# A helical minibinder against ArdA, one mutation at a time

We start with a minibinder of 63 residues that lays two helices against its target, the antirestriction protein ArdA. The structures here are computed models, so take every effect on binding as a prediction rather than a measurement.

Here is the target: MGIDNYEDIIDVRDIIERVEYLEETSNGSVVDGSAGAEYEGHEDDHEEYAELTALLDELRGNGGDEQWRGDWYPVTLIRDSYFEDYAQELAEDIGAITGAEQWPHNCIDWERAARELRMDYTSVEYDGVTYWYR

And here is the starting binder: SPEDSTPAEVQAMIMKLRALLQKLYFILQNDPFLSDEDRAEDEKQFEKSIDEYLEYKKIRDRQ

The two are predicted to dock like this:
């Protein structure tokens, strides 16, 4: 149900959906200054809502394709530990190389290639994990 | 809706998006006549298509 920090890729649209779900099921109580009734799980919902909205606040206005409540958001967060694999898969998928396992492509320093690709990305922290977006 | 797509529809969309990404990458790397405005638009479309491609790959892997 929530947004897990062990997935290689987070879709920001799922974060937005989760935030809206928490607002609806709490009858607005997760939003500061809103009237609402306490219910089972209320404290956990408020904590999750605060964490996810803080993440969205950090992402807001940094370009991207997804528009929510009058602001633009990136769509894809890529886990730092996955970024090197992401770079290799992207290079193959876009035709920059024909196959990473084929000589001489298997001689590429992918750690360096990924480091250079990250220069086009911005980092964000969520639940103790670094993610990259653009 | 991507979530309502059959496996065959998902695979077809993946193939379409790969072809689009390869075309855009080629244009961005090689077209000497690309204006700054056209480059910005193609870069925006390239980034959007990457996001959509990743979405369909996720759906395929879960089917």
């Amino acid at each position: 149900m929530g947004i897990d920090n062990y997935e290689d890729i987070i879709d920001v649209r799922d974060i937005i959906e989760r935030v809206e779900y928490l607002e609806e099921t709490s009858n607005g109580s997760v939003v500061d200054g809103s009237a609402g009734a306490e219910y089972e799980g209320h404290e956990d919902d408020h904590e999750e809502y605060a964490e996810l909205t803080a993440l969205l606040d950090e992402l807001r206005g940094n370009g991207g394709d997804e528009q929510w409540r009058g602001d633009w958001y990136p769509v894809t967060l890529i886990r730092d530990s996955y970024f090197e694999d992401y770079a290799q898969e992207l290079a193959e998928d876009i035709g920059a190389i024909t196959g990473a396992e084929q000589w001489p492509h298997n001689c590429i320093d992918w750690e360096r290639a990924a480091r250079e690709l990250r220069m086009d990305y911005t980092s964000v922290e969520y639940d103790g994990v670094t993610y990259w977006y653009r | 809706s991507p979530e309502d797509s059959t496996p065959a529809e998902v695979q077809a969309m993946i193939m379409k998006l790969r072809a689009l990404l390869q075309k855009l990458y080629f244009i961005l790397q090689n077209d000497p006549f690309l204006s700054d405005e056209d480059r910005a638009e193609d870069e925006k479309q390239f980034e959007k298509s990457i996001d959509e491609y990743l979405e369909y790959k996720k759906i395929r892997d879960r089917q």

From the binder's first helix, R18, Q22 and Y25 meet target D93, I94 and A96, where a helix runs into a loop. On the binder's second helix, F46, I50 and L54 rest against target I94, L90 and I9, respectively. Farther along, binder E55, K57 and K58 form salt bridges with target R13, D93 and D14. This design is our first running best.

## 1. Y53L

Binder Y53, on the second helix, leans on target D93 and hydrogen-bonds to it. We swap it for leucine. Predicted engagement of the target intensifies greatly, and Y53L becomes the running best.

Leucine gives up the hydrogen bond but still touches D93. Meanwhile, binder L21 reaches target I94, and binder K57 gains a salt bridge to target E89. The smaller side chain may let both helices settle more snugly.

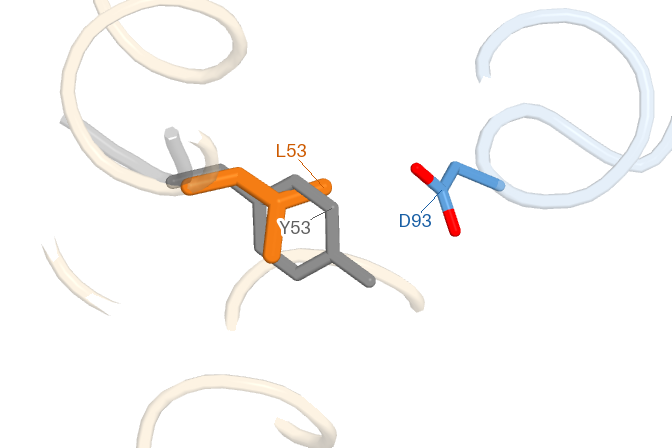
Y53L beside target D93, with the old side chain in gray, the new one in orange and the target in blue. Only one of the repeated predictions is pictured each time, with dashes for its possible hydrogen bonds; only those that persist from model to model count as bonds in the text.

## 2. Q22V

On the first helix, binder Q22 hydrogen-bonds to the backbone of target D93 and lies against I94 and G95. When you put valine here, predicted affinity falls sharply, so we keep glutamine.

Valine retains only the I94 contact, and binder L21 and Y25 lose touch with target I94 and A96, respectively. A short, branched side chain probably cannot reproduce glutamine's fit against this helix end.

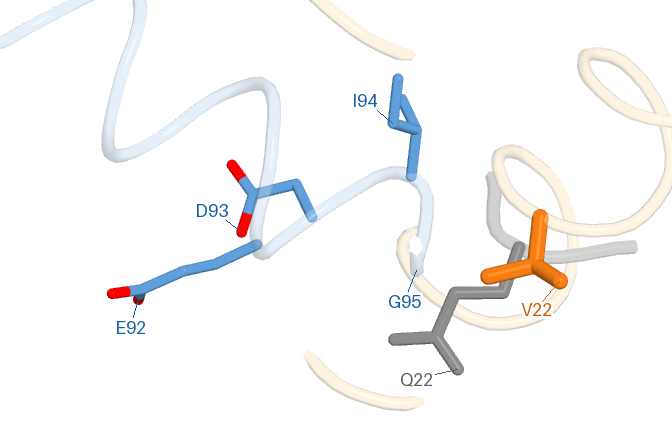
Q22V with target E92, D93, I94 and G95.

## 3. K57I

Binder K57 forms salt bridges with target E89 and D93. With isoleucine in its place, binding is expected to be greatly reduced, and the running best stands.

The variant has no reliable modelled position on the target, so we cannot read its contacts. A likely cause is the loss of a positive charge facing these acidic residues.

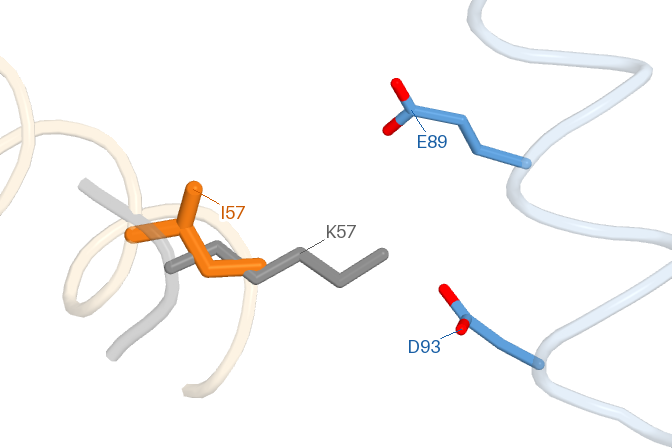
K57I laid onto the running best's pose, with target E89 and D93.

## 4. K58R

Next door, binder K58 only grazes target D14. We change it to arginine. The prediction classes this mutation as affinity-enhancing, and the running best is now Y53L/K58R.

Arginine lies against target I9 and forms a salt bridge with D11, although it also approaches the target's positive R13. Binder L54 gains contact with target Y86. Arginine's longer reach and broad charged tip seem to bring more than the repulsion costs.

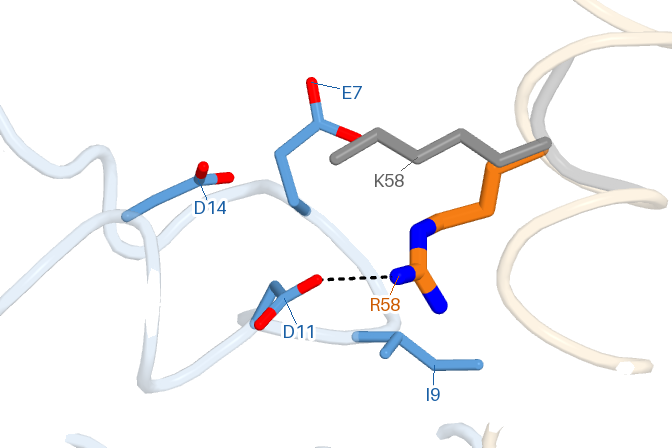
K58R with target E7, I9, D11 and D14.

## 5. K57M

Back at binder K57, the partner of target E89 and D93, consider methionine. If this mutation were made, binding would be expected to suffer severely. Lysine stays.

Again, the modelling leaves the binder's placement uncertain. Methionine is long and flexible like lysine, yet it fares much as isoleucine does, which points to the missing charge more than to shape.

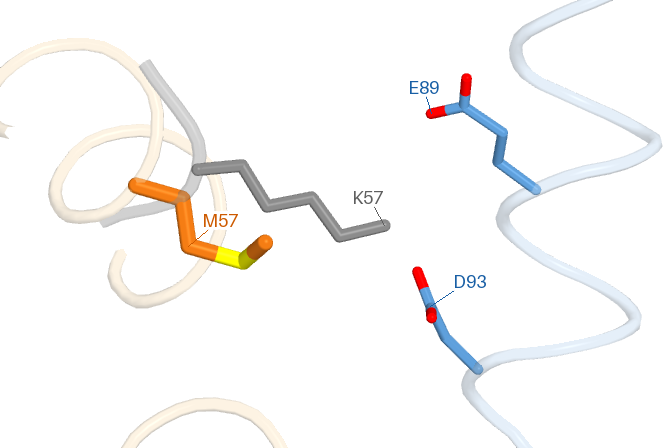
K57M superimposed on the running best's pose, beside target E89 and D93.

## 6. L54T

Binder L54 nestles against target I9 and Y86, and this variant puts threonine there. Modelled engagement of the target wanes, so we keep leucine.

Threonine only brushes target I9 and T76, and binder R58 loses its hold on target I9 and D11. A new salt bridge from binder E47 to target R134 does not compensate. Threonine is probably too small and polar to cover this hydrophobic patch.

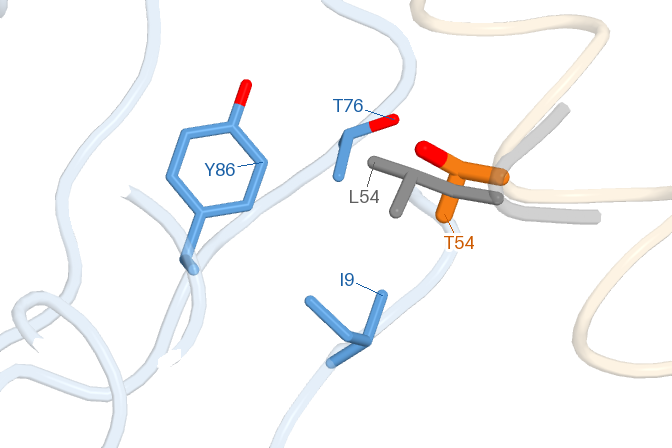
L54T with target I9, T76 and Y86.

## 7. D51Y

Binder D51 touches target V75 and hydrogen-bonds to T76. When you put in tyrosine, computed affinity falls steeply, and the running best is unchanged.

Tyrosine contacts target T76 and R134 and hydrogen-bonds to the R134 backbone. But the bond to T76 is gone, as is the salt bridge from binder R58 to target D11. The new contacts apparently cannot replace a compact polar link to T76.

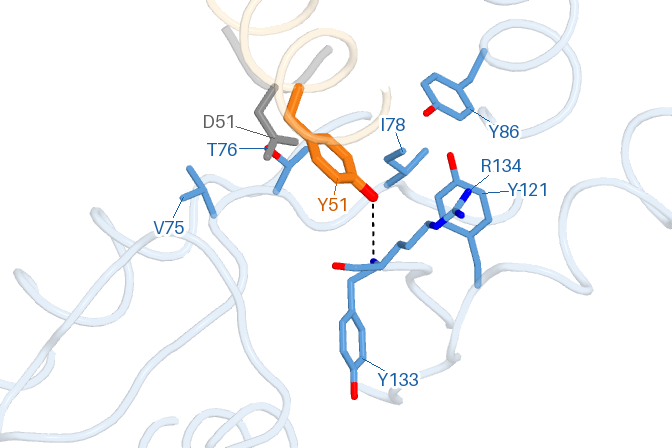
D51Y among target residues including V75, T76, Y86 and R134.

## 8. F46W

Binder F46 sets its ring against target I94. With the larger tryptophan there, predicted binding is reduced, and we stay with phenylalanine.

Tryptophan still touches I94, and binder E47 gains contact with target R134, so the contacts do not explain the drop. Perhaps the extra bulk is awkward to accommodate.

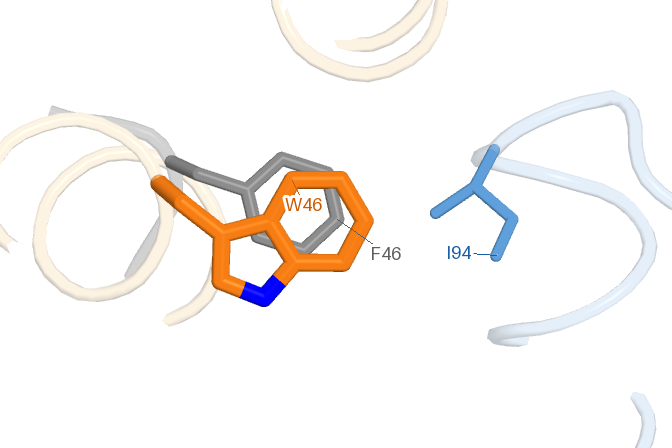
F46W beside target I94.

## 9. Q22W

Now we try tryptophan at binder Q22, which bonds to the backbone of target D93 and touches I94 and G95. The mutation is predicted to be strongly affinity-reducing, and we leave it behind.

Tryptophan makes the same contacts in the model, hydrogen bond included, so they offer no explanation. A large, rigid ring may make them only at the cost of strain.

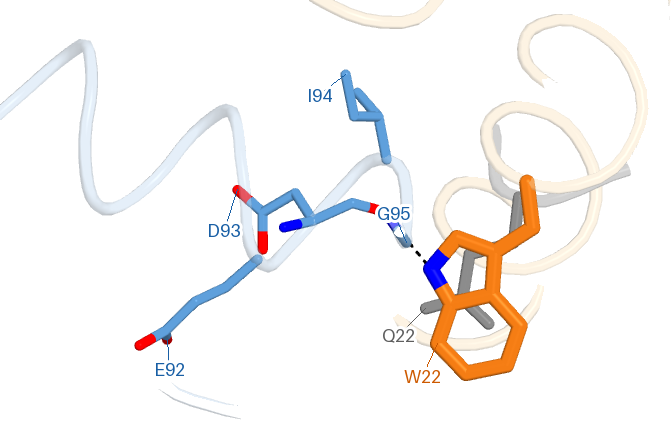
Q22W with target E92, D93, I94 and G95.

## 10. Q22S

Serine offers a small polar alternative to binder Q22 against target D93, I94 and G95. If it were put in, the prediction is that binding would be badly compromised. We keep Q22.

Serine hydrogen-bonds to the backbone of target I94 instead of D93 and loses glutamine's packing. Taken together, valine, tryptophan and serine suggest that this site favors a combination of reach, slimness and polarity.

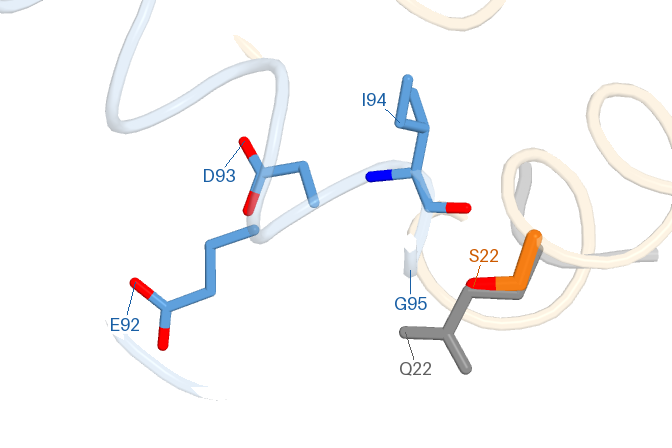
Q22S with target E92, D93, I94 and G95.

## 11. F46L

We return to binder F46, which rests on target I94, and try leucine. Predicted engagement persists about unchanged, and the running best keeps F46.

Leucine makes no lasting contact with the target, while binder E47 picks up target R134. The ring's contact with I94 therefore seems dispensable, and this position appears to tolerate shrinking better than growing.

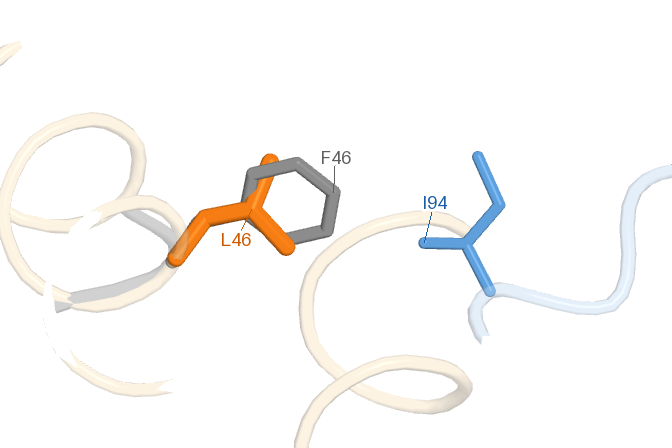
F46L beside target I94.

## 12. L54N

Binder L54 covers target I9 and Y86. When you put in asparagine, similar in size but polar, predicted affinity falls a long way. Leucine remains.

Asparagine only skims target T76 and Y86. The effect reaches the first helix, where binder R18 loses contacts with target E92 and D93, and binder L21 leaves target I94. As with threonine, losing hydrophobic packing here seems to loosen other parts of the interface.

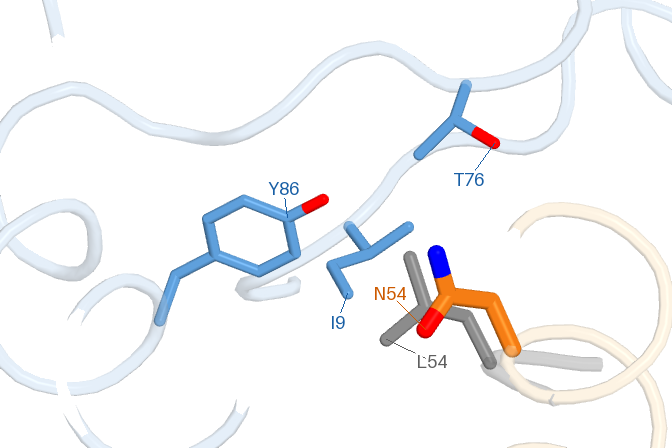
L54N with target I9, T76 and Y86.

## 13. D51L

Binder D51, you recall, touches target V75 and hydrogen-bonds to T76. With leucine substituted, binding is expected to be reduced, so aspartate stays.

Leucine lies against target R134 instead, while binder E47 forms a salt bridge with R134 and binder L54 reaches target I78. Both replacements for D51 gain contacts yet give up V75 and the T76 hydrogen bond, suggesting that the original ones matter more.

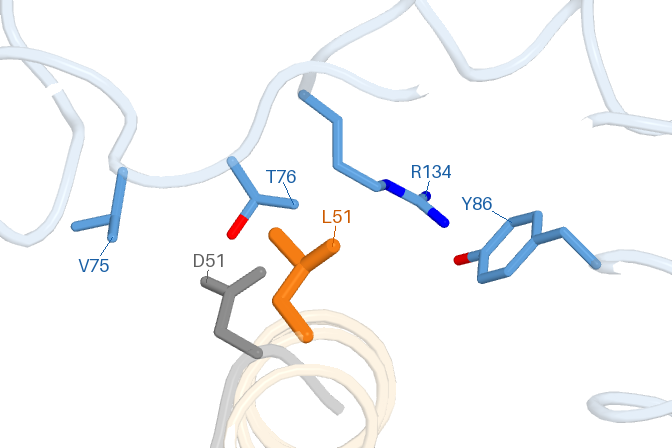
D51L with target V75, T76, Y86 and R134.

## 14. R18F

In the running best, binder R18 lies against target D93, forms a salt bridge with it, and hydrogen-bonds to the backbone of target E92. If it became phenylalanine, predicted binding would be essentially untouched. We do not carry this forward.

The ring still rests on D93, but arginine's polar bonds go, along with the bridge from binder K57 to target E89. Either packing compensates, or those bonds add little overall.

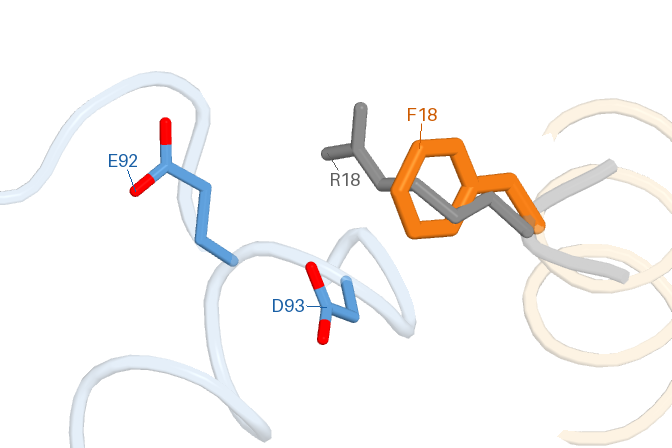
R18F with target E92 and D93.

## 15. R58L

Binder R58 touches target I9 and pairs with D11, close to target R13. Here it becomes leucine. The computed verdict is affinity-reducing, and we retain arginine.

Leucine keeps the I9 contact but cannot pair with D11, and binder D51 loses its hydrogen bond to target T76. Although salt bridges appear elsewhere, this position seems to benefit from having charge as well as packing.

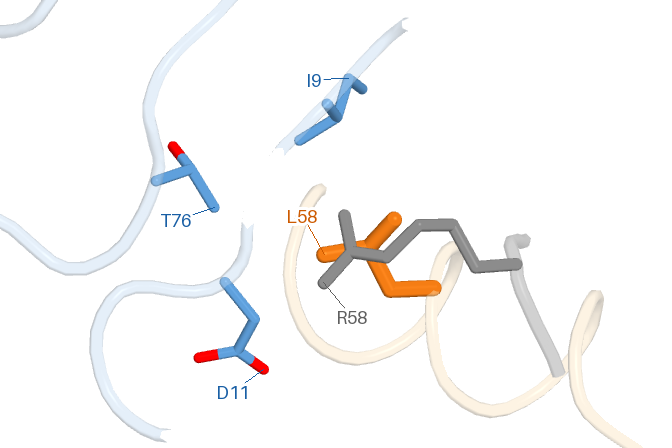
R58L with target I9, D11 and T76.

## 16. E37K

Binder E37 sits on the second helix and has no persistent contact with the target. With lysine reversing its charge, predicted binding is roughly maintained, and the running best stands.

Lysine finds no steady partner either. Binder E47 and K48 gain contacts with target R134 and D65, to no evident benefit. The charge at this position probably matters little.

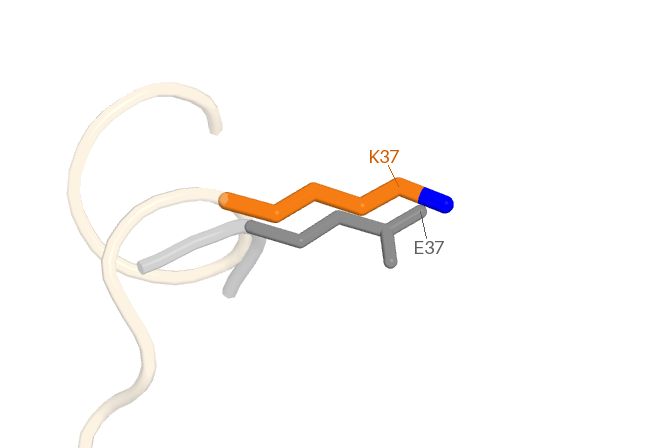
E37K, with no target residue near enough to be drawn.

## 17. R18P

Now proline replaces binder R18, the first-helix partner of target E92 and D93. Predicted engagement wanes dramatically, so we keep arginine.

No dependable bound arrangement emerges for this variant. Since phenylalanine is tolerated here, lost charge is unlikely to be the main cause. Proline lacks the backbone amide hydrogen that a helix relies on, and it probably distorts this one.

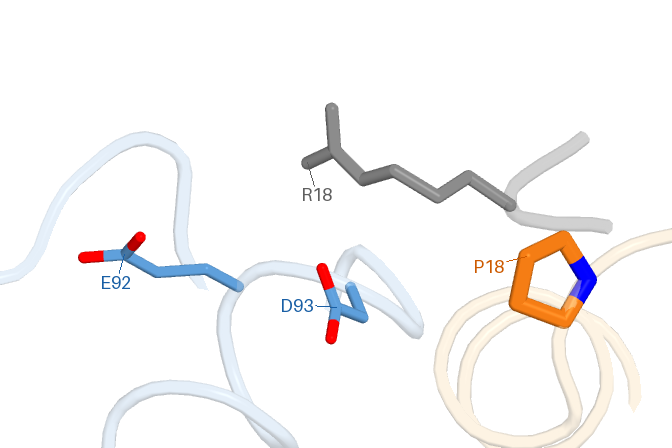
R18P laid onto the running best's pose, with target E92 and D93.

## 18. I50T

Binder I50 sits against target L90. When you put threonine there, modelled affinity falls heavily, and isoleucine stays.

Threonine makes only glancing contact with target L90 and R134. Binder L21, Y25 and R58 also lose their links to target I94, A96 and D11, respectively. Isoleucine's hydrophobic bulk plausibly helps seat both helices.

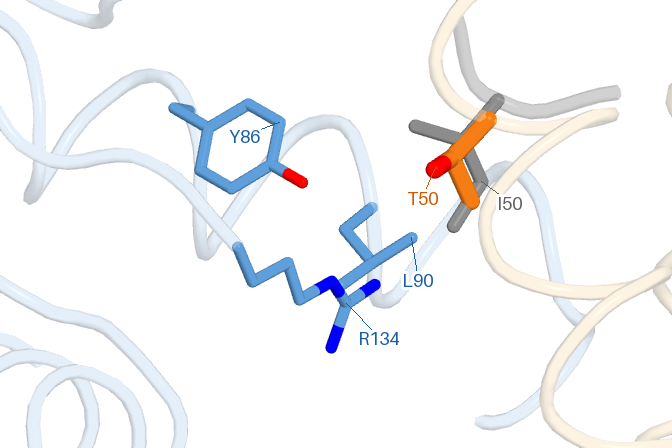
I50T with target Y86, L90 and R134.

## 19. E41M

Binder E41, on the second helix, has no regular partner on the target. If it became methionine, binding would be expected to improve, and this variant becomes the running best.

Methionine makes no lasting target contact either. Binder E47 gains contact with target R134, but that also happens in variants that fare worse, so the contacts do not explain the gain. Methionine might stabilize the binder's helix, or removing a negative charge might ease the approach to an acidic target.

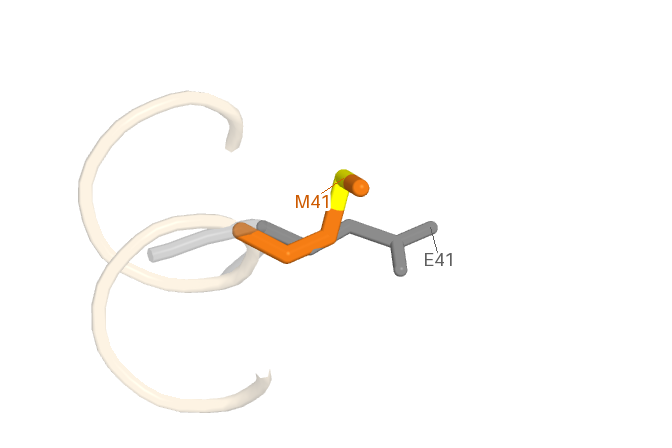
E41M, with no target residue near enough to be drawn.

## What ArdA wants from a binder

The best design overall is E41M/Y53L/K58R, which is predicted to bind far better than the start and has a confidently modelled interface.

Here is its sequence: SPEDSTPAEVQAMIMKLRALLQKLYFILQNDPFLSDEDRAMDEKQFEKSIDELLEYKRIRDRQ

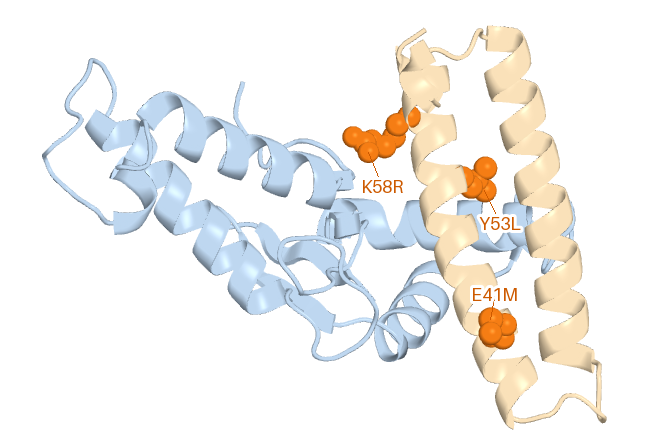
The final complex, with the target in pale blue, the binder in pale orange and the E41M/Y53L/K58R side chains as orange spheres.

The predictions favor a hydrophobic center, with binder I50 on target L90 and binder L54 on target I9 and Y86. Alongside, binder L21 and Y25 cover target I94, and leucine suits binder position 53 better than tyrosine does.

Around that center, they favor well-fitted polar side chains: binder Q22 at the backbone of target D93, and binder D51 at target T76. They also favor positive charges facing the target's acids, with binder K57 at E89 and D93, and binder R58 at D11. Away from the contact surface, methionine is preferred to glutamate at binder position 41, for uncertain reasons.

There is some latitude in the binder, since R18F, E37K and F46L each leave predicted binding about the same. What the predictions advise against is proline at position 18, tryptophan at 22 or 46, short side chains at 22, bulkier replacements for D51, polar residues at 50 or 54, and loss of the positive charge at 57 or 58.